Engineer: An isoleucine sits amid glycines and prolines in a loop of our target, a reactive intermediate/imine deaminase from Bacillota. The binder is a nanobody.

The target sequence is: MSLKVLNTEKAPGAIGPYSQGIQAGNLIFTSGQLPLNPTTGELTSDIRSATKQSLENVKNILESAGSSMDKIVKTLIFLKDMNDFAEMNEVYGSYFPTNPPARSAVQVARLPKDAIIEIEAIALV

The starting nanobody is: QVQLQESGGGLVQAGGSLRLSCAASGITISNYAMAWYRQTPGKQRERIAIILWGNITRYVDSVKGRFTISRDDAKNTMYLQMNSLIPEDTAVYYCNLEGEGLGPDDEFWGRGTQVTVSS

In silico complex, binder last:
């Protein structure tokens, strides 16, 4: 099995000992994506905009490997506040108009940088 | 106690160069990403350069090719080499530590150093 480290300027750079993504054979695994703007480093504090930014960061990692959002098979969503679920879902749903991927969503005590959402994905190449 | 101290600012004519330093104490910088920000009056701070895990560097377009971020882990110091300065580079420059485990109460910023570029 071959491993390829993914690294794109279109997603937030790694600020610790992890890769933005790893391609292992025909699967791509993204790191958890905080709602950081990859250019400015700013965190988005509004749940709708934050969901969009995290998913755009996932999208950009996948596209750097020749994949796409419609090839995602699994997502994991970490929320600071489960009361944000409905608003998160509205934005999230717009990225998966048909056959959405398998998903887990959980509320957590604290996210890195005190973010309000973190999203990771597993996708086919 | 973590402290970041910028130095090397000053007045310089357009086309000139400056080198900023950010000395850290109370923390080992090799474990963190580090960034330079700048702020002009009435505007929000702007991240202009970052040195990431594995010494990967990124720059905003307005400084790319003119500014170089680096660090010397043995001296616990980060640098910003600024070449071909233009009046639009006039700002207070801040150094910053970034880490996933650093929340609002753990953010570390220097006090800033003024850079003024005259025409």
């Amino acid at each position: 099995m071959s491993l390829k480290v993914l690294n794109t300027e279109k997603a937030p750079g790694a600020i610790g000992p992890y890769s933005q993504g790893i391609q292992a054979g025909n699967l791509i695994f993204t790191s958890g994506q905080l709602p950081l703007n990859p250019t400015t480093g700013e965190l988005t504090s509004d749940i709708r905009s934050a969901t969009k930014q995290s998913l755009e960061n996932v999208k950009n990692i996948l596209e750097s490997a020749g994949s796409s959002m419609d090839k995602i098979v699994k997502t994991l969503i970490f929320l600071k506040d489960m009361n944000d679920f409905a608003e998160m879902n509205e934005v999230y749903g717009s990225y998966f108009p048909t056959n959405p991927p398998a998903r887990s969503a959980v509320q957590v005590a604290r996210l890195p940088k005190d973010a309000i959402i973190e999203i990771e994905a597993i996708a086919l190449v | 106690q973590v402290q970041l101290q910028e130095s090397g600012g000053g007045l310089v004519q357009a086309g000139g160069s400056l080198r900023l330093s950010c000395a850290a104490s109370g923390i080992t910088i090799s474990n963190y990403a580090m960034a330079w920000y700048r702020q002009t009056p009435g505007k929000q701070r702007e991240r202009i350069a970052i040195i990431l895990w594995g010494n990967i560097t990124r720059y905003v377009d307005s400084v790319k090719g003119r500014f170089t971020i680096s660090r010397d882990d043995a001296k616990n110091t980060m640098y910003l080499q600024m070449n071909s300065l233009i009046p639009e580079d006039t700002a207070v420059y801040y150094c910053n530590l970034e880490g996933e485990g650093l929340g609002p109460d753990d953010e570390f910023w220097g006090r800033g150093t003024q850079v003024t570029v005259s025409s």

How should I read the comparisons?

Analyst: All structures and outcomes here are computed, so any statement about binding is a prediction from a modeled interface. Numbering runs sequentially along each chain, with no antibody scheme. Each design is built on and compared with the best so far, called the reference.

Engineer: What does E100D do in the binder's CDR3?

Analyst: It is predicted to weaken binding. Glu100 lies against the target's Ile15 and Tyr18 and makes a backbone-to-backbone hydrogen bond with Lys113. Asp100 loses these and only grazes Pro112. The charge is unchanged, so the shorter reach is the likely cost. Glu100 stays.

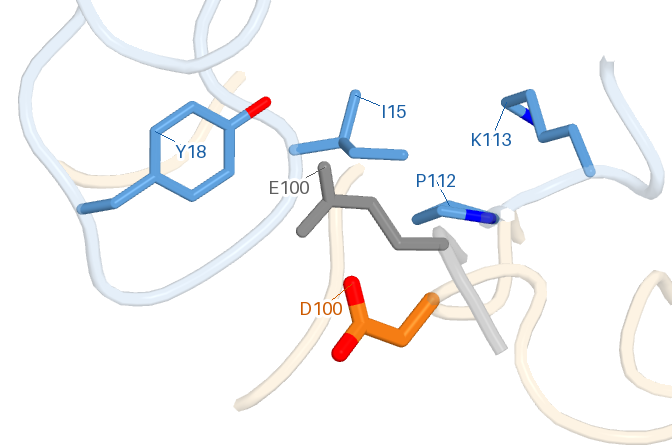
E100D is shown with the old side chain gray, the new one orange, and target residues Ile15, Tyr18, Pro112 and Lys113 blue. Here and below, any dashes link polar atoms that lie close in one sampled model; only those that persist from model to model count as bonds in the text.

Engineer: And W53I, in CDR2?

Analyst: That design ranks far worse and is dropped. Trp53 covers the target's Gly16 and Pro17, and its backbone hydrogen-bonds to that of Ala14. Ile53 keeps only the Gly16 contact. A broad ring probably suits this glycine-proline surface better than a branched chain. New polar contacts with the target's Asn7 and Glu9 do not compensate.

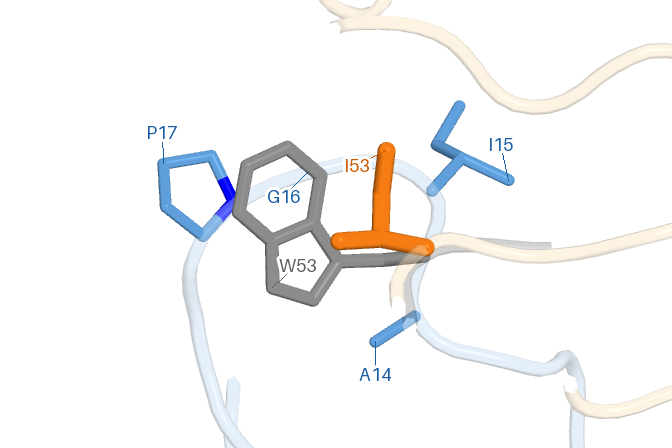
W53I is shown with target residues Ala14, Ile15, Gly16 and Pro17.

Engineer: What about its neighbor, L52Y?

Analyst: The calculation favors it, and it becomes the reference. Leu52 rests on the target's Gly13, whereas Tyr52 extends across Gly13, Ala14 and Ile15, plausibly because its flat ring can lie along the loop. Binder Trp53 also settles against Ala14 and Arg58 bonds to the Glu9 backbone, although Arg47 loses its hydrogen bond to the target's Pro38.

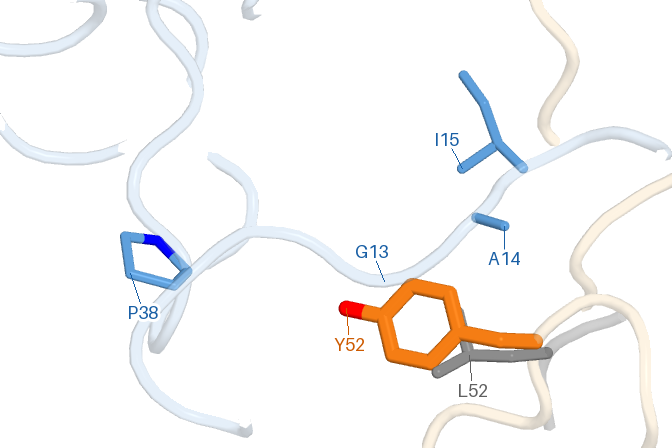
L52Y is shown with target residues Gly13, Ala14, Ile15 and Pro38.

Engineer: How does G99A fare in CDR3?

Analyst: It is a poorer predicted binder, so Gly99 remains. The glycine only brushes the target's Ile15 and Lys113, and alanine has no lasting contact. The larger losses are nearby: binder Glu100 gives up Tyr18 and its backbone bond with Lys113, and Pro104 leaves Asp114. The methyl group may shift how CDR3 sits.

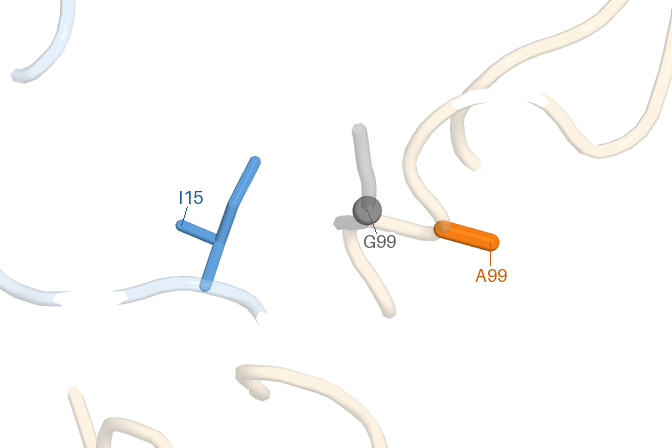
G99A is shown with the target's Ile15.

Engineer: What happens with E100V?

Analyst: Predicted binding weakens sharply, and the reference stands. Glu100 touches the target's Ile15, Tyr18 and Pro112 and bonds to the Lys113 backbone, while Val100 holds nothing steadily. The salt bridges from binder Asp106 to Arg110 and Glu107 to Lys113 also vanish. As with aspartate, a shorter side chain seems unable to hold CDR3 in place.

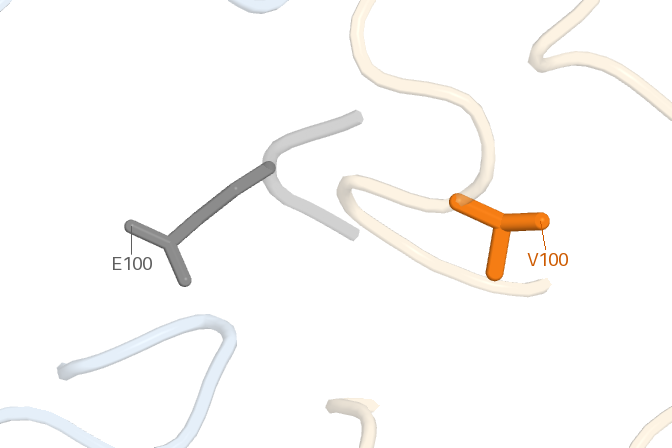
E100V is shown with the old binder laid onto the new pose and no target residue near enough to draw.

Engineer: And G99H?

Analyst: It ranks about the same, so it is not carried forward. His99 still skims the target's Lys113, but no longer Ile15. Binder Gly101 gains a backbone hydrogen bond to Arg110, while the Glu100 contact with Tyr18, the Pro104 contact with Asp114 and the Asp106 bridge to Arg110 go. Since histidine is tolerated, size alone cannot explain the alanine result.

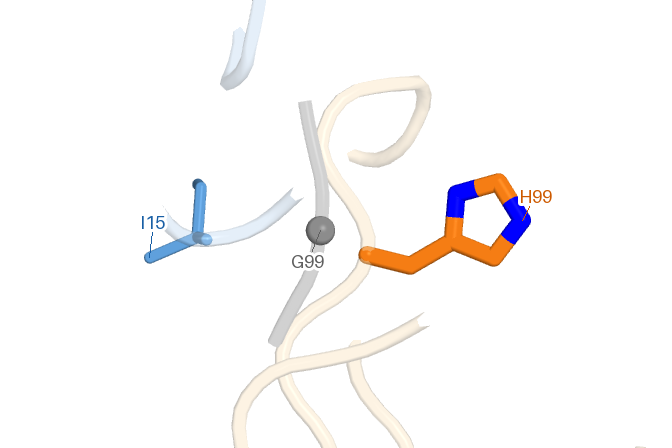
G99H is shown with the target's Ile15.

Engineer: In CDR1, what does A33I do?

Analyst: It is predicted to strengthen binding and joins Tyr52 in the reference. Both side chains meet the target's Ile15, and the larger one probably buries that hydrophobic surface more fully. Binder Arg47 regains the Pro38 backbone and Gly101 bonds to Arg110. CDR3 gives up its contact with Tyr18, the Pro104 contact with Asp114 and the Asp106 salt bridge, so these appear dispensable.

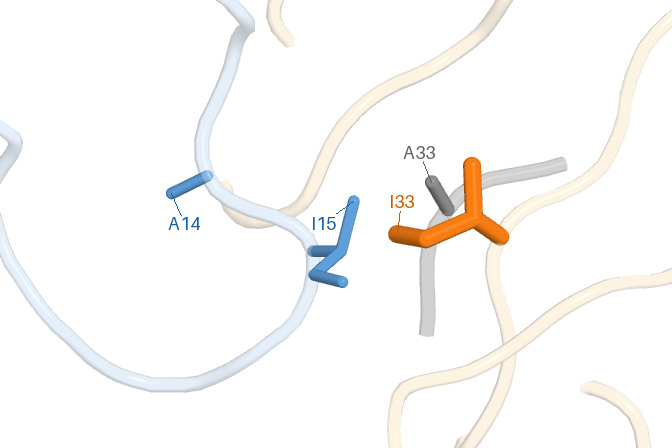
A33I is shown with target residues Ala14 and Ile15.

Engineer: What about G99L together with G103S?

Analyst: The pair is strongly disfavored, and neither is kept. Leu99 loses the glycine's faint contact with the target's Lys113, while Ser103 stays at the fringe of Arg110, Lys113 and Asp114, as Gly103 does. Binder Arg58 also loses its bond to the Glu9 backbone. Replacing these glycines may restrict CDR3, but their effects cannot be separated.

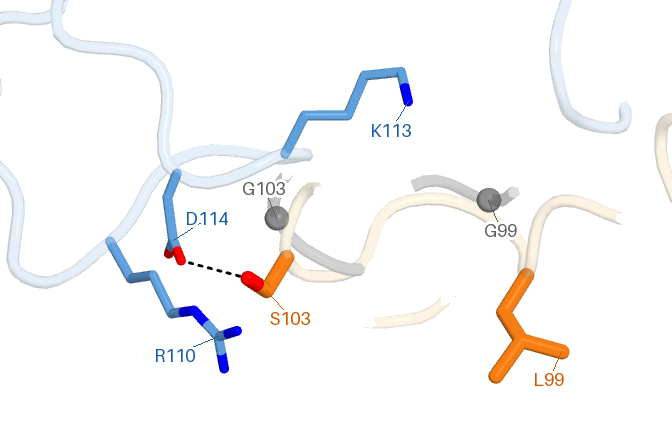
G99L and G103S are shown with target residues Arg110, Lys113 and Asp114.

Engineer: How does Y52W compare?

Analyst: It ranks far worse, and Tyr52 stays. Tyrosine spans the target's Gly13, Ala14 and Ile15, but with tryptophan the model finds no reliable binding arrangement, so there are no new contacts to interpret. The fused rings may be too bulky for this spot.

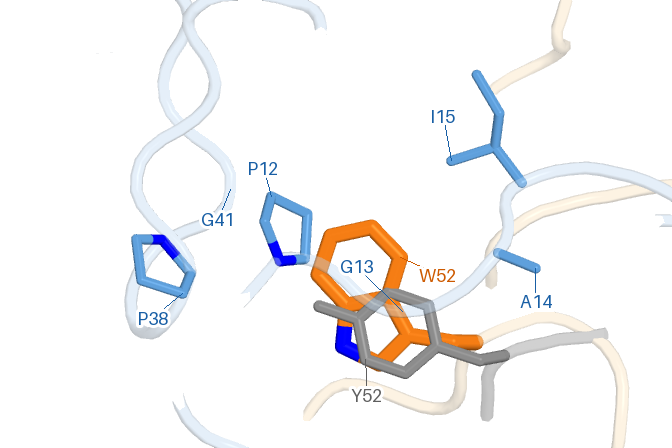
Y52W is shown with target residues Pro12 through Ile15, Pro38 and Gly41.

Engineer: And Y52K with W53F?

Analyst: This is a much poorer predicted binder, also set aside. The reference's Tyr52 and Trp53 together cover the target from Gly13 to Pro17, whereas the variant's placement is too uncertain to assign contacts. A charge against that nonpolar stretch could be costly, as could a smaller ring, and this design cannot distinguish them.

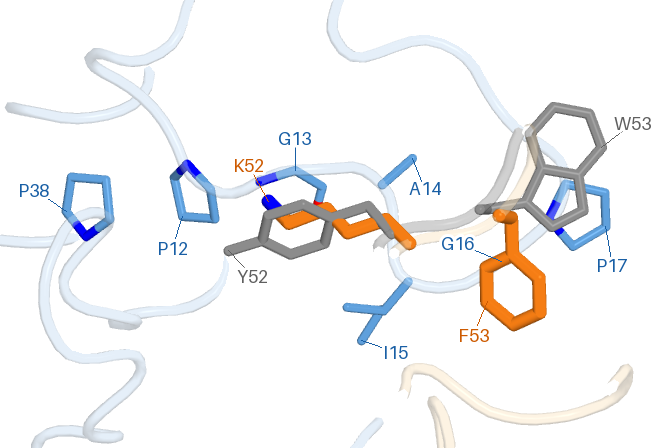
Y52K and W53F are shown with the variant laid onto the earlier design's pose, beside target residues Pro12 through Pro17 and Pro38.

Engineer: What comes of G99S with E100D?

Analyst: The calculation disfavors them heavily, leaving the reference unchanged. Ser99 makes no lasting contact, and Asp100 keeps the target's Ile15 but loses the backbone bond with Lys113. Binder Gly101 lets go of Arg110, and Glu107 of Lys113. E100D alone ranks worse on the starting design, so it plausibly contributes, but serine's share is unknown.

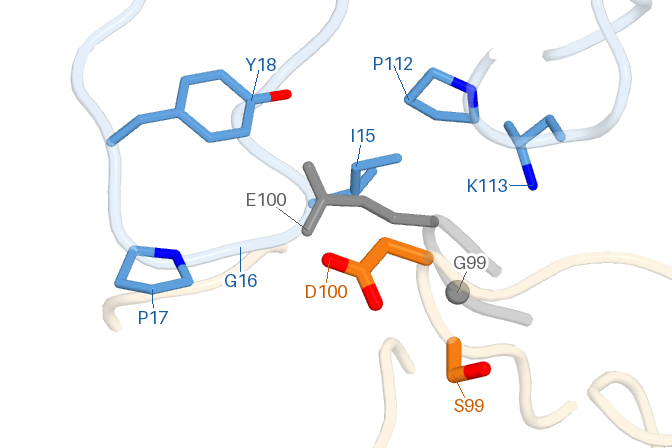
G99S and E100D are shown with target residues Ile15 through Tyr18, Pro112 and Lys113.

Engineer: And G99S with G101D?

Analyst: This design ranks better, and both substitutions enter the reference. Ser99 brushes the target's Lys113 and Asp101 makes a backbone hydrogen bond to Arg110, just as the glycines do, so the contacts do not explain the gain. An acid near Arg110 and Lys113 might help, or the loop might be less floppy, but neither substitution can be credited alone.

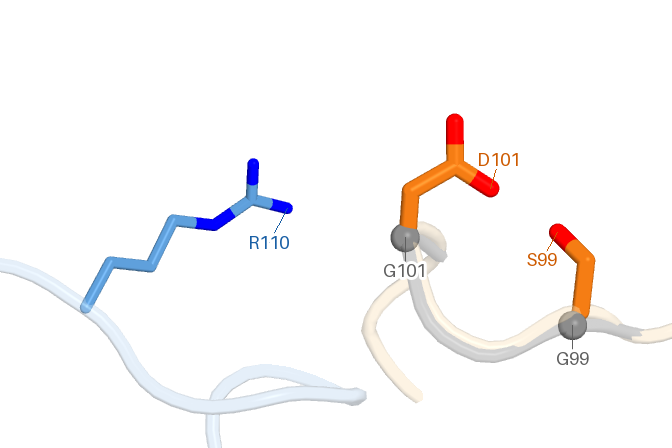
G99S and G101D are shown with the target's Arg110.

Engineer: What does Y52R do?

Analyst: It is predicted to weaken binding greatly, so tyrosine is retained. Tyr52 touches the target's Gly13 and Ile15, but Arg52 reaches only Gly13. Binder Arg58 forms a salt bridge with Glu9 while losing its hydrogen bonds to the backbone of Thr8, Glu9 and Ala11. A flexible, charged chain seems a poor match for this nonpolar patch.

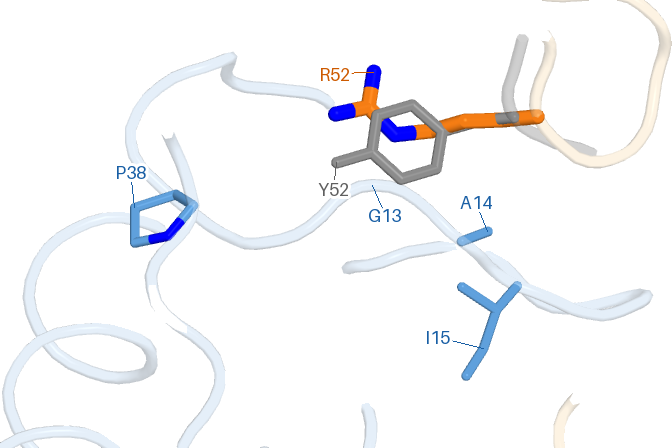
Y52R is shown with target residues Gly13, Ala14, Ile15 and Pro38.

Engineer: How about L102P in CDR3?

Analyst: It ranks worse and is not adopted. Leu102 only grazes the target's Lys113, whereas Pro102 presses against Arg110 and Asp114. However, binder Asp101 loses its backbone bond to Arg110, and Pro104 leaves the target's Leu43. Proline's constrained backbone may reshape the loop, costing more than its own contacts add.

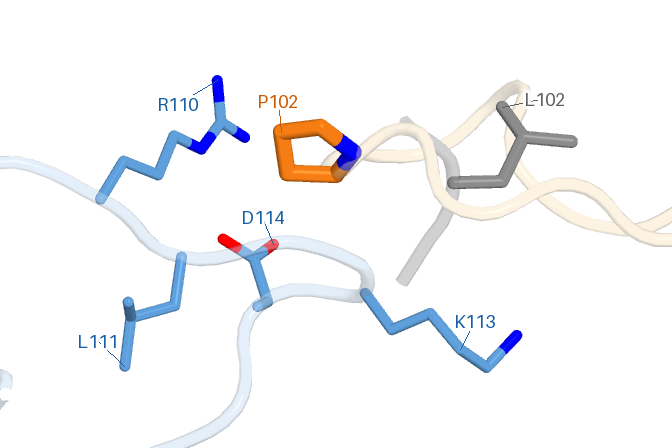
L102P is shown with target residues Arg110, Leu111, Lys113 and Asp114.

Engineer: And L102N?

Analyst: It is a far poorer predicted binder, so Leu102 stays. In place of leucine's light touch on the target's Lys113, Asn102 hovers at the edge of Arg110, Lys113 and Asp114. Binder Lys64 even gains a salt bridge with Glu9. These contacts do not account for so large a drop; leucine may help support the loop's shape.

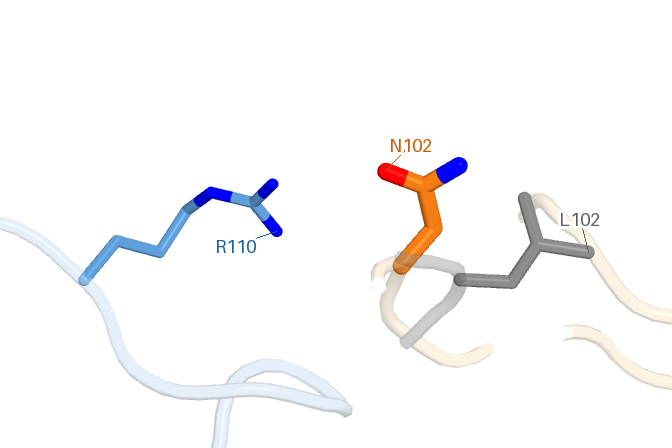
L102N is shown with the target's Arg110.

Engineer: What about E107Y, further along CDR3?

Analyst: Predicted binding is essentially unchanged, and the reference keeps Glu107. Its salt bridge with the target's Lys113 becomes a hydrogen bond from Tyr107. That suggests a polar partner for the lysine is enough here, with or without a charge.

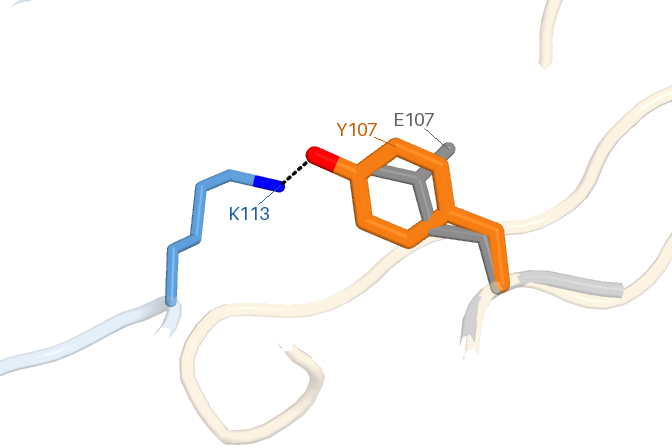
E107Y is shown with the target's Lys113.

Engineer: How does S99I fare?

Analyst: It is strongly disfavored, and Ser99 remains. Isoleucine loses serine's slight contact with the target's Lys113. The backbone bonds from binder Glu100 to Lys113 and Asp101 to Arg110 disappear, and Trp53 loses its packing against Ala14. As with alanine, the effect seems to pass through the neighbors, perhaps by displacing CDR3.

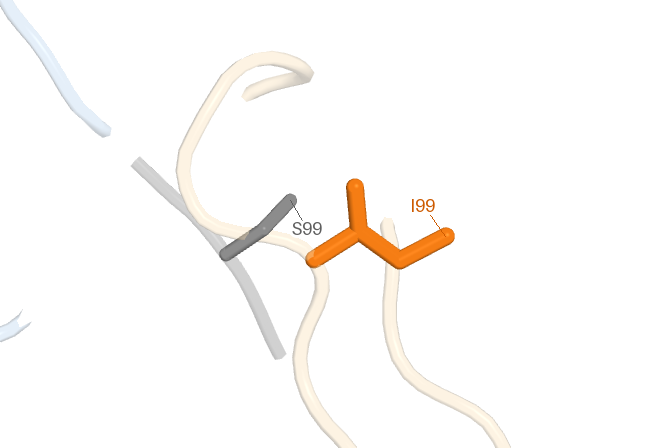
S99I is shown with no target residue near enough to draw.

Engineer: Which design is best overall?

Analyst: The one carrying A33I, L52Y, G99S and G101D. It ranks far better than the start, and its predicted interface is confident.

Its sequence is: QVQLQESGGGLVQAGGSLRLSCAASGITISNYIMAWYRQTPGKQRERIAIIYWGNITRYVDSVKGRFTISRDDAKNTMYLQMNSLIPEDTAVYYCNLESEDLGPDDEFWGRGTQVTVSS

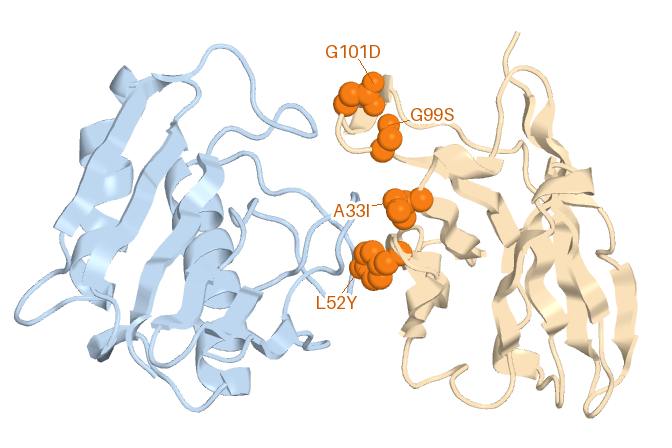
The final complex shows the target in pale blue, the binder in pale orange, and side chains that differ from the start as orange spheres.

Engineer: So what does this target want from a binder?

Analyst: The predictions favor close nonpolar coverage of its loop from Gly13 to Pro17. On the binder, that means isoleucine at 33 against Ile15, tyrosine at 52 over Gly13 and Ile15, and tryptophan at 53 along Ala14, Gly16 and Pro17. Around them, binder Arg58 bonds to the backbone of Thr8, Glu9 and Ala11, and framework Arg47 to that of Pro38 and Thr39, though neither arginine is varied here.

They also favor an acidic CDR3 facing the target's Arg110 and Lys113. Glu100 reaches Ile15 while bonding to the Lys113 backbone, Ser99 and Asp101 are favored as a pair, and Leu102 is preferred despite little contact. Binder Glu98 and Glu107 form salt bridges with Lys113, although tyrosine serves about as well at 107.

The calculation disfavors tryptophan or a positive charge at 52, isoleucine at 53, shorter side chains at 100, alanine or isoleucine at 99, and proline or asparagine at 102. A new salt bridge to the target's Glu9 is no sign of progress, since it appears only in designs that rank far worse.